The target was a DUF3489 domain-containing protein from Alphaproteobacteria.

Target sequence: MASRTPKSSNHKLDKANNAAARKTATATPTKLDRMISLLSQENGSSLEELCTVTGWQAHSVRGAIAGALKKKGHAITSEKIDGVRRYRIGDPQ

Starting binder: MPKMKFSKEELAKILEMYERNKKHMFEEMKEEFSAEEIDAMTLYAMYDMANDYKEEGKFEEFAKAP

This is the structural model for those sequences.
Amino acid sequence: MASRTPKSSNHKLDKANNAAARKTATATPTKLDRMISLLSQENGSSLEELCTVTGWQAHSVRGAIAGALKKKGHAITSEKIDGVRRYRIGDPQ
Amino acid sequence: MPKMKFSKEELAKILEMYERNKKHMFEEMKEEFSAEEIDAMTLYAMYDMANDYKEEGKFEEFAKAP
């Protein structure tokens, strides 16, 4: 009868740690979190404001809006106000 | 949200811009997103930019990026 612990079980713990490292479990907001905060305001946000809080260029901000936030189920809308496009998140419910 | 239709020539330019910007997008966003996510976001970004520029009649300015 095998009397000791199986040696192979430790690899499962390493996989769990790898998955958790994908996003730091901290109170520090990610750049995406900063975008969400601005986009959740009643007036939403412009690309210029979003670039400022993330440090990303405009095309990166656009990609995050259309790609990342939309995939998370956020209802993203935009409209032009005085020639400036403003983006806004609606509540997904 | 406006949904512009693009000709085959315009779509080819959008794809060209996607190829030109893939590396920069990855370098800028790799700390928060996977490579697969960034690849998709790059394409969305180029399409969204092209849509805005075409809506204003400025598609040629979109195509002039360095």

Every structure and binding outcome described here was computed rather than measured.

The first variant, Pro2→Glu/Ala45→Tyr, was predicted to bind more weakly than the starting binder, which remained the parent sequence. In the binder's second helix, Ala45 lay against target His59 and Arg62. Tyrosine added a hydrogen bond to His59 and reached Gly63, but binder Asp48 traded its salt bridge with target Arg62 for one with Lys70. The large ring may have disturbed its neighbours. Loop position 2 made no steady contact in either form.

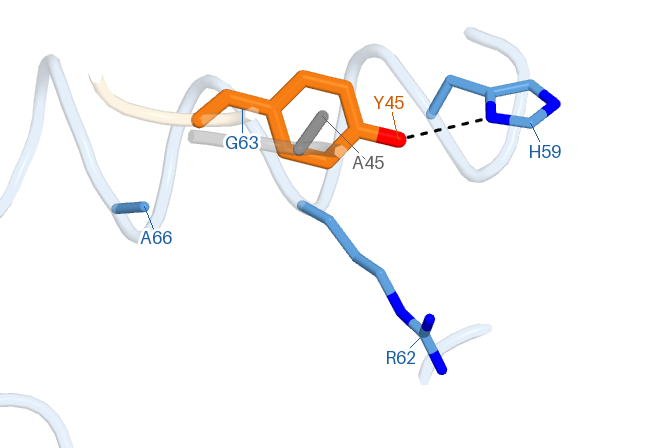
Ala45→Tyr is shown with the old side chain gray, the new one orange, and target His59, Arg62, Gly63 and Ala66 blue. In every panel, a dashed line is a polar contact in that particular model; the description keeps to bonds found in a majority of the models.

Met25→Leu/Ser34→Glu left predicted binding essentially unchanged and was not kept. In the first helix, leucine rested on target His59 and Ser60 as methionine had, suggesting that either hydrophobic side chain could serve. Loop position 34 had no lasting contact before or after.

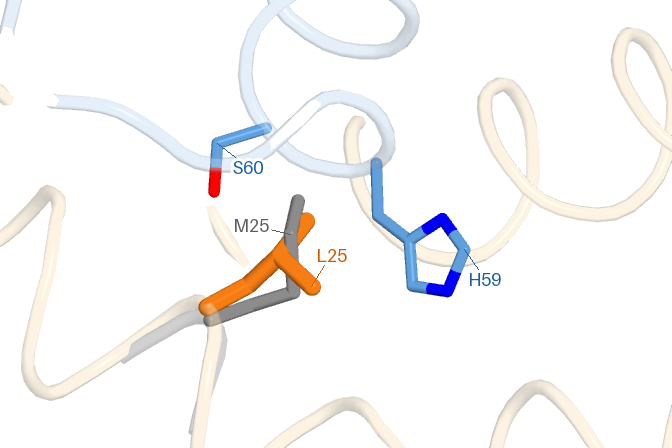
Met25→Leu is shown beside target His59 and Ser60.

With Met1→Pro/His24→Ser, the modelled interface improved, and the variant became the parent sequence. At the N-terminus, methionine had only grazed target Ile76, whereas proline settled against Arg85. In the first helix, the smaller serine preserved histidine's hydrogen bond to target Gln57. Nearby, binder Asn21 gained contact with target His59, and binder Glu28 gained a hydrogen bond to Gln57. Either edit could have supplied the benefit.

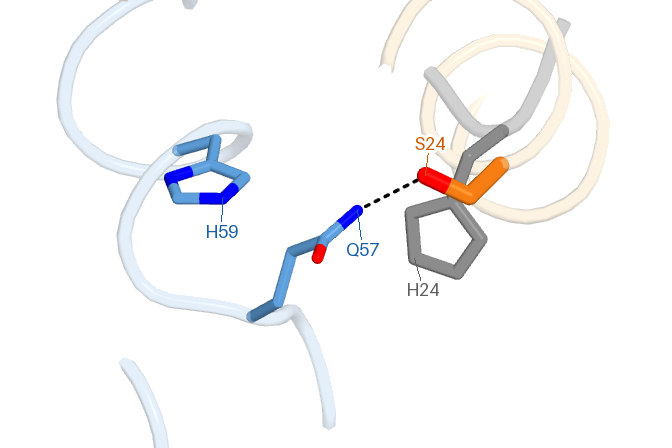
His24→Ser is shown with target Gln57 and His59.

Glu28→Gly/Asp48→Gly ranked far worse and was discarded. In the parent sequence, Glu28 of the first helix hydrogen-bonded to target Trp56, Gln57 and Ser60, while Asp48 of the second formed a salt bridge with target Arg62. The variant could not be placed reliably on the target. Glycine removed a carboxylate from each helix and may also have destabilized the helices themselves.

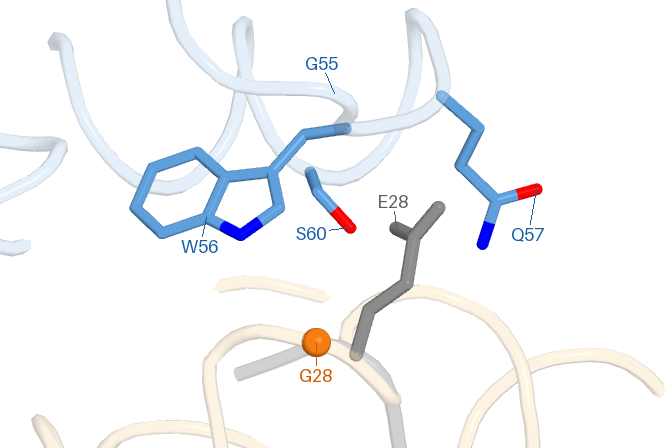
Glu28→Gly is overlaid on the parent's pose near target Gly55, Trp56, Gln57 and Ser60.

Glu32→Trp/Tyr44→Trp was a poorer predicted binder and was also dropped. From the loop between the binder's helices, Glu32 had hydrogen-bonded to the backbone of target Lys31 and Leu32. Tryptophan lay against Lys31 and Trp56 without those bonds. In the second helix, Trp44 kept tyrosine's contact with target Ala66 and added Arg62 and Ile76. The extra packing apparently did not compensate for the lost polar contacts.

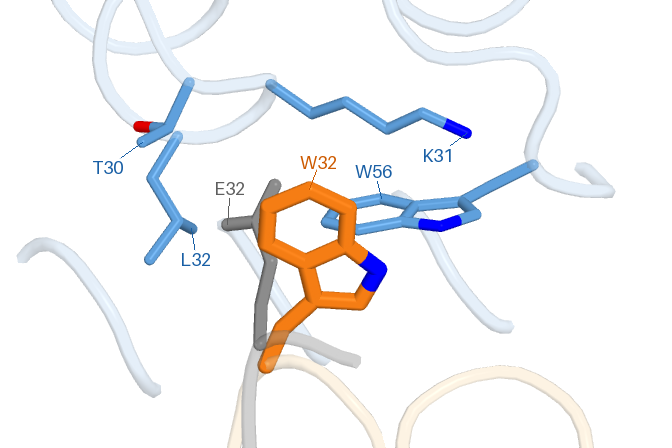
Glu32→Trp is shown with target Thr30, Lys31, Leu32 and Trp56.

Phe33→Leu/Pro66→Ile ranked about level with the parent sequence, which was retained. Loop residue Phe33 had covered target Leu32, Trp56 and Ala68, whereas leucine only brushed Leu32. At the binder's C-terminus, Ile66 made a new contact with target His59. The two changes may have offset each other, or the aromatic contacts may have mattered little.

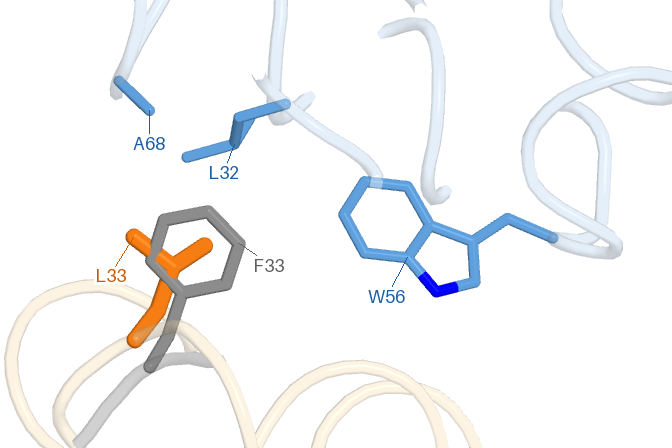
Phe33→Leu is shown beside target Leu32, Trp56 and Ala68.

Met29→Thr/Ala45→Tyr was predicted to weaken binding greatly and was rejected. In the first helix, Met29 had spanned target Trp56 and Ser60, but the shorter threonine reached only Trp56. Tyr45 kept alanine's partners, target His59 and Arg62, while binder Asn21, Met46 and Met49 all lost packing against His59. This again suggested crowding by tyrosine, although threonine, a poor helix former, may have shared the blame.

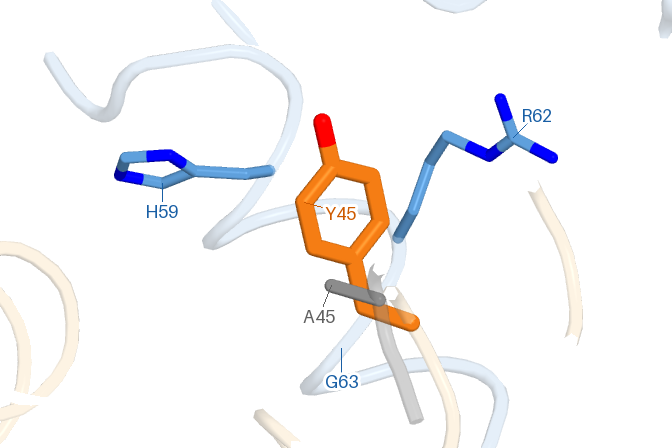
Ala45→Tyr is shown with target His59, Arg62 and Gly63.

Tyr44→Asp/Glu56→Asp, both in the second helix, made no appreciable difference to predicted binding and was not adopted. Asp44 gave up most of tyrosine's contact with target Ala66, and Asp56 maintained the salt bridge to target Lys80. The ring at position 44 therefore seemed dispensable, and a shorter acid appeared sufficient at 56.

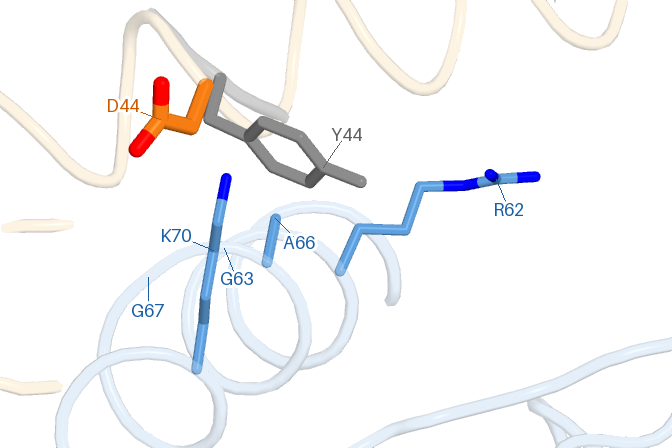
Tyr44→Asp is shown with target Arg62, Gly63, Ala66, Gly67 and Lys70.

After Asp48→Thr/Glu56→Ser, the modelled interface deteriorated, so the parent sequence stood. The neutral replacements eliminated the second helix's salt bridges from position 48 to target Arg62 and from 56 to target Lys80. Small hydroxyl side chains seemed a poor substitute for acids opposite this basic surface.

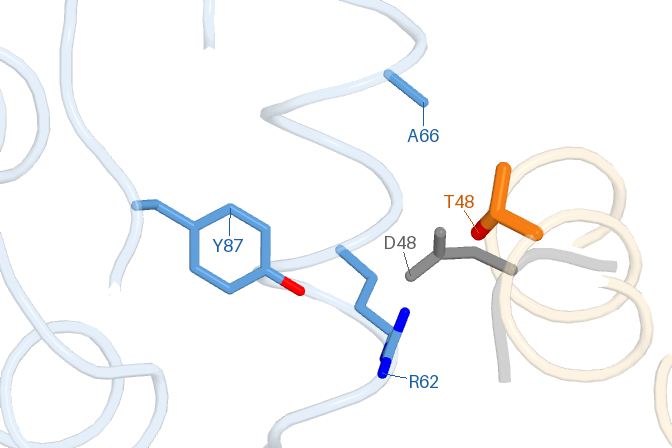
Asp48→Thr is shown beside target Arg62, Ala66 and Tyr87.

Ser24→Met/Asp52→Lys was predicted to bind far more weakly and was set aside. Asp52, in the second helix, had paired with both Arg62 and Arg85 of the target. Lysine hardly reached Arg62, and its positive charge was probably repelled by the arginines. Met24 still touched target Gln57 but lacked serine's hydrogen bond.

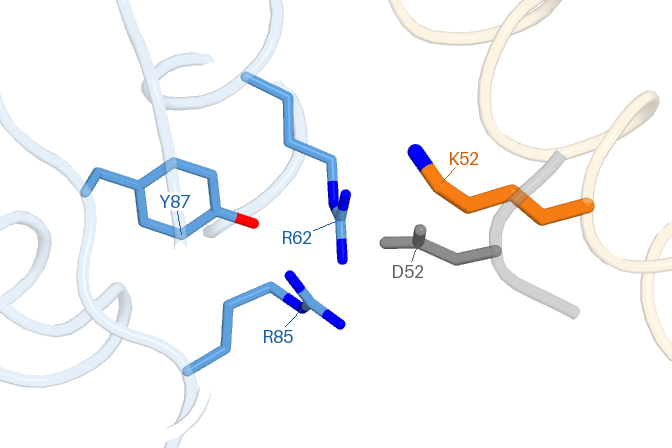
Asp52→Lys is shown with target Arg62, Arg85 and Tyr87.

Phe33→Pro/Glu55→Tyr gave a much poorer predicted binder and was not kept. Pro33 retained contact with target Leu32 but lost Trp56 and Ala68, and Tyr55 forfeited a salt bridge from the second helix to target Arg85. Binder Asn21 and Ser24 also lost hydrogen bonds. Because reduced packing had been tolerated in the Leu33 variant, proline's backbone constraint or the change at 55 seemed a likelier cause.

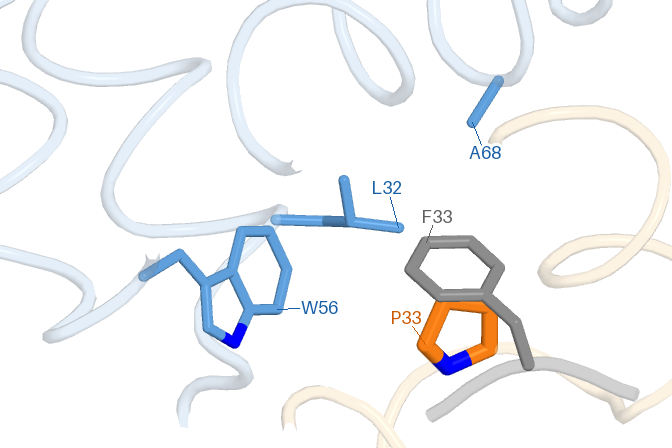
Phe33→Pro is shown beside target Leu32, Trp56 and Ala68.

Glu28→Ala/Glu55→Asp ranked worse, leaving the parent sequence in place. Ala28 kept the backbone hydrogen bond to target Trp56 but could not reproduce glutamate's bonds to Gln57 and Ser60. Asp55 kept its charge yet lost the salt bridge to target Arg85, presumably for lack of reach.

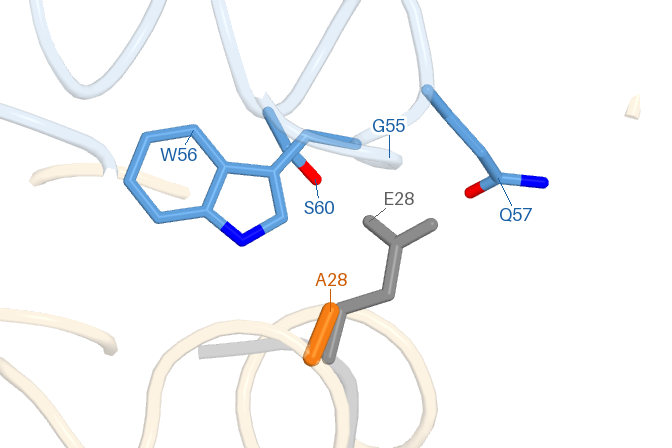
Glu28→Ala is shown with target Gly55, Trp56, Gln57 and Ser60.

Glu28→Asp/Met49→Glu was predicted to bind more tightly and became the new parent sequence. Asp28 preserved the hydrogen bonds to target Trp56, Gln57 and Ser60, with some of its packing moving from Gln57 to Ser60. In the second helix, Glu49 replaced methionine's packing against target His59 with a hydrogen bond and stayed against Arg62. Another negative charge plausibly suited this basic patch, although neither edit was tested alone.

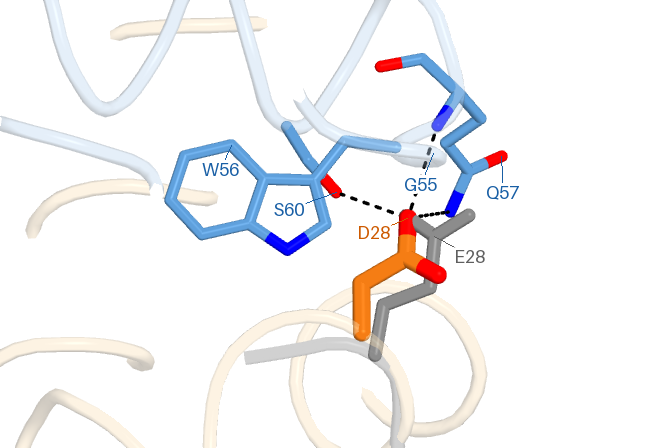
Glu28→Asp is shown with target Gly55, Trp56, Gln57 and Ser60.

With Ala45→Asn/Met46→His, the modelled interface deteriorated sharply, and the edits were discarded. Both original residues had rested on target His59. Asn45 instead contacted Arg62 and Gly63, and His46 scarcely met His59. The binder shifted on the target, and its Pro1 lost contact with target Arg85. These adjacent helix positions appeared to accommodate the polar pair poorly.

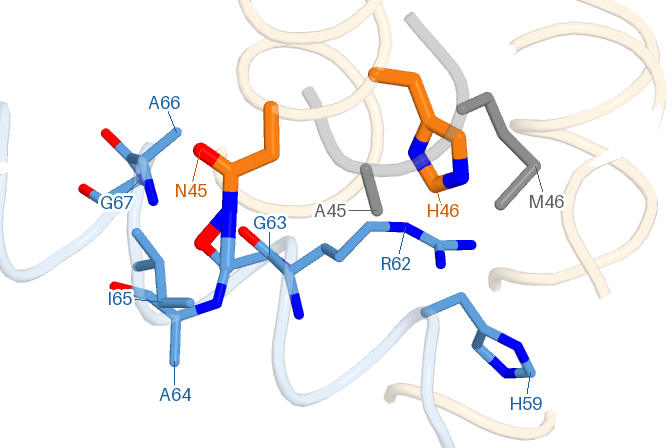
Ala45→Asn/Met46→His is shown with target His59 and Arg62 through Gly67.

Met41→Leu/Tyr44→Leu was predicted to strengthen binding and was carried forward as the parent sequence. In the second helix, Leu41 lay over target Gly63 and Gly67 just as methionine had, while Leu44 only skimmed Ala66 and Gly67, where tyrosine had packed. No contact was gained, so the contacts did not explain the improvement.

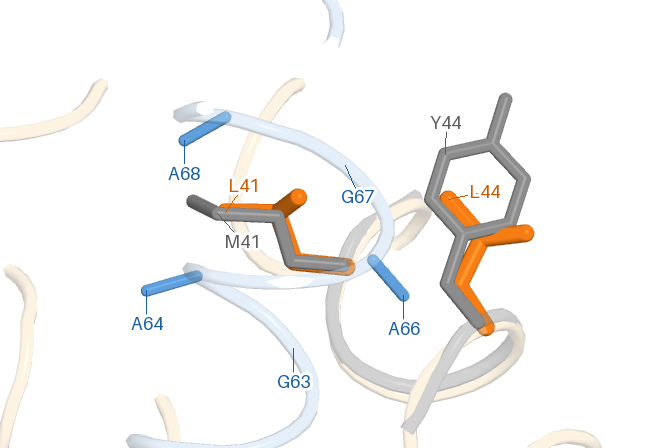
Met41→Leu/Tyr44→Leu is shown with target Gly63, Ala64, Ala66, Gly67 and Ala68.

Glu32→Asn/Leu41→Lys ranked far worse and was rejected. No dependable bound arrangement emerged, leaving only the parent's contacts as a guide. Asparagine removed the carboxylate that had engaged the backbone of target Lys31 and Leu32. Lysine put a charge where leucine had covered target Gly63 and Gly67, which offered no countercharge. Either change could have been costly.

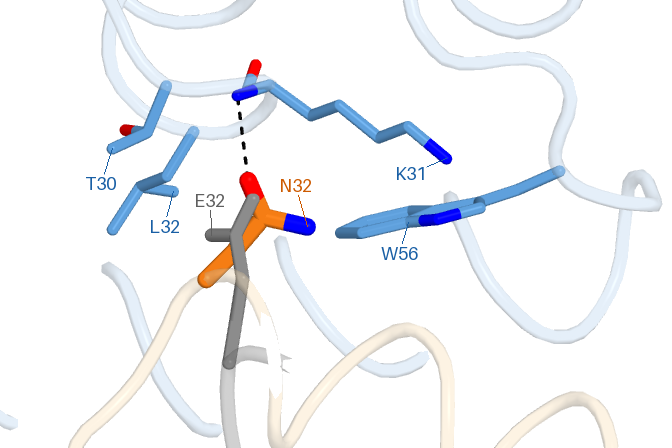
Glu32→Asn is shown beside target Thr30, Lys31, Leu32 and Trp56.

Met29→Tyr/Glu32→Thr was predicted to bind more weakly and was not adopted. Tyr29 kept methionine's contacts with target Trp56 and Ser60 and added a hydrogen bond to the Ser60 backbone. Thr32 touched target Leu32 and Trp56 but lost glutamate's bonds to the target backbone. As with tryptophan at 32, packing seemed unable to replace those bonds, though the tyrosine may also have carried a cost.

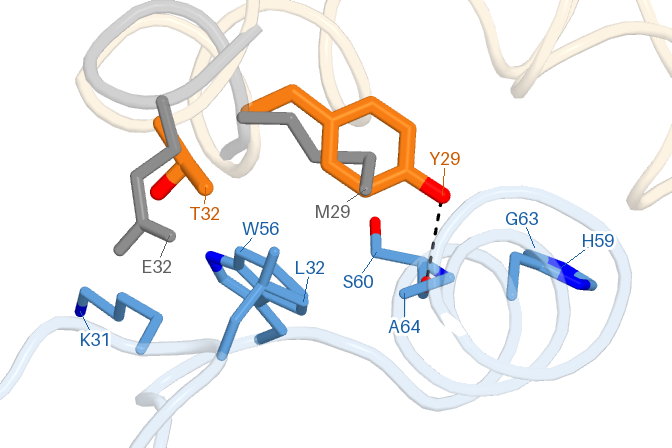
Met29→Tyr/Glu32→Thr is shown with target residues including Lys31, Leu32, Trp56 and Ser60.

Met29→Tyr/Glu49→Tyr was a far poorer predicted binder, and the parent sequence was retained. Tyr29 hydrogen-bonded to the backbone of target Ser60 and Ala64, but binder Glu32 lost its bond to target Leu32. Tyr49 lay against target His59 and Arg62 without glutamate's charge or hydrogen bond. The two bulky rings probably disrupted more useful interactions than they supplied.

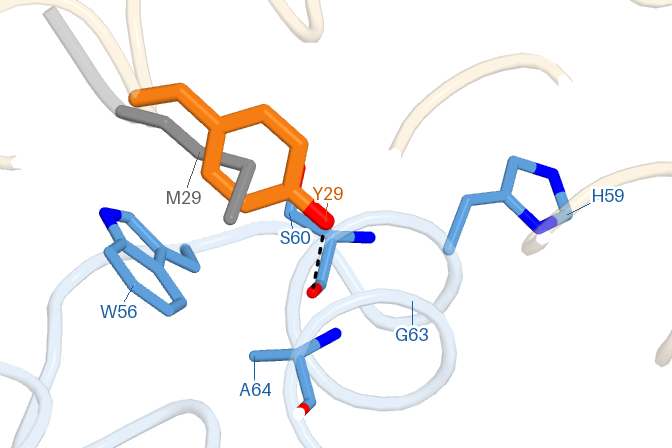
Met29→Tyr is shown near target Trp56, His59, Ser60, Gly63 and Ala64, with the parent overlaid on the new pose.

Ala45→Ile/Glu49→Arg was predicted to weaken binding severely and was dropped. The variant's position on the target was too uncertain to assign contacts. Both original residues had faced target His59 and Arg62. Branched isoleucine may have overfilled alanine's space, while arginine reversed the charge next to Arg62.

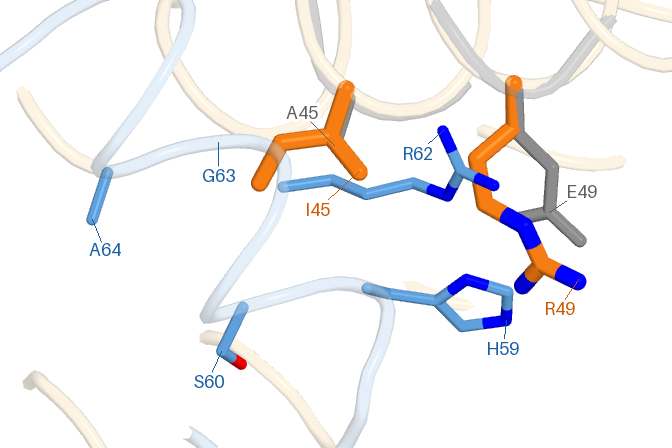
Ala45→Ile/Glu49→Arg is overlaid on the parent's pose near target His59, Ser60, Arg62, Gly63 and Ala64.

The best design overall carried Met1→Pro/His24→Ser/Glu28→Asp/Met41→Leu/Tyr44→Leu/Met49→Glu. It ranked far better than the starting binder, and its interface was predicted with confidence.

Final binder: PPKMKFSKEELAKILEMYERNKKSMFEDMKEEFSAEEIDALTLLAMYDEANDYKEEGKFEEFAKAP

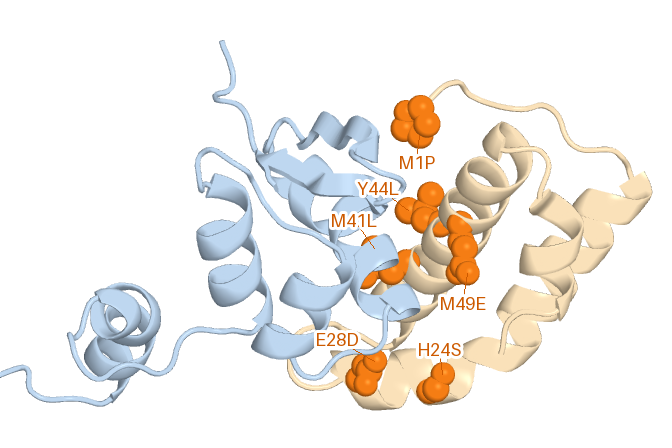
The final complex is shown with the target pale blue, the binder pale orange, and side chains that differ from the start as orange spheres.

The predictions favored an acidic face on the binder's second helix, with Asp48, Glu49, Asp52, Glu55 and Glu56 opposite target His59, Arg62, Lys80 and Arg85. Aspartate still reached its partner from position 56, but not from 55. They also favored carboxylates as hydrogen-bonding anchors: Asp28 beside target Trp56, Gln57 and Ser60, and Glu32 against the backbone of target Lys31 and Leu32. Binder Asn21 and Ser24 added hydrogen bonds to target His59 and Gln57, respectively.

Between these polar sites, the preferred models placed nonpolar binder side chains: Met25, Met29 and Met46 around target Trp56, His59 and Ser60, Phe33 against target Leu32 and Ala68, Leu41 over target Gly63 and Gly67, and the small Ala45 against His59 and Arg62. Position 44 needed no aromatic ring. Because edits came in pairs, single-position preferences remained inferences. With that limit, the predictions argued against enlarging Ala45, removing the acids at 28, 32 or 48, introducing tyrosine at 29 or proline at 33, and placing positive charge at 41, 49 or 52.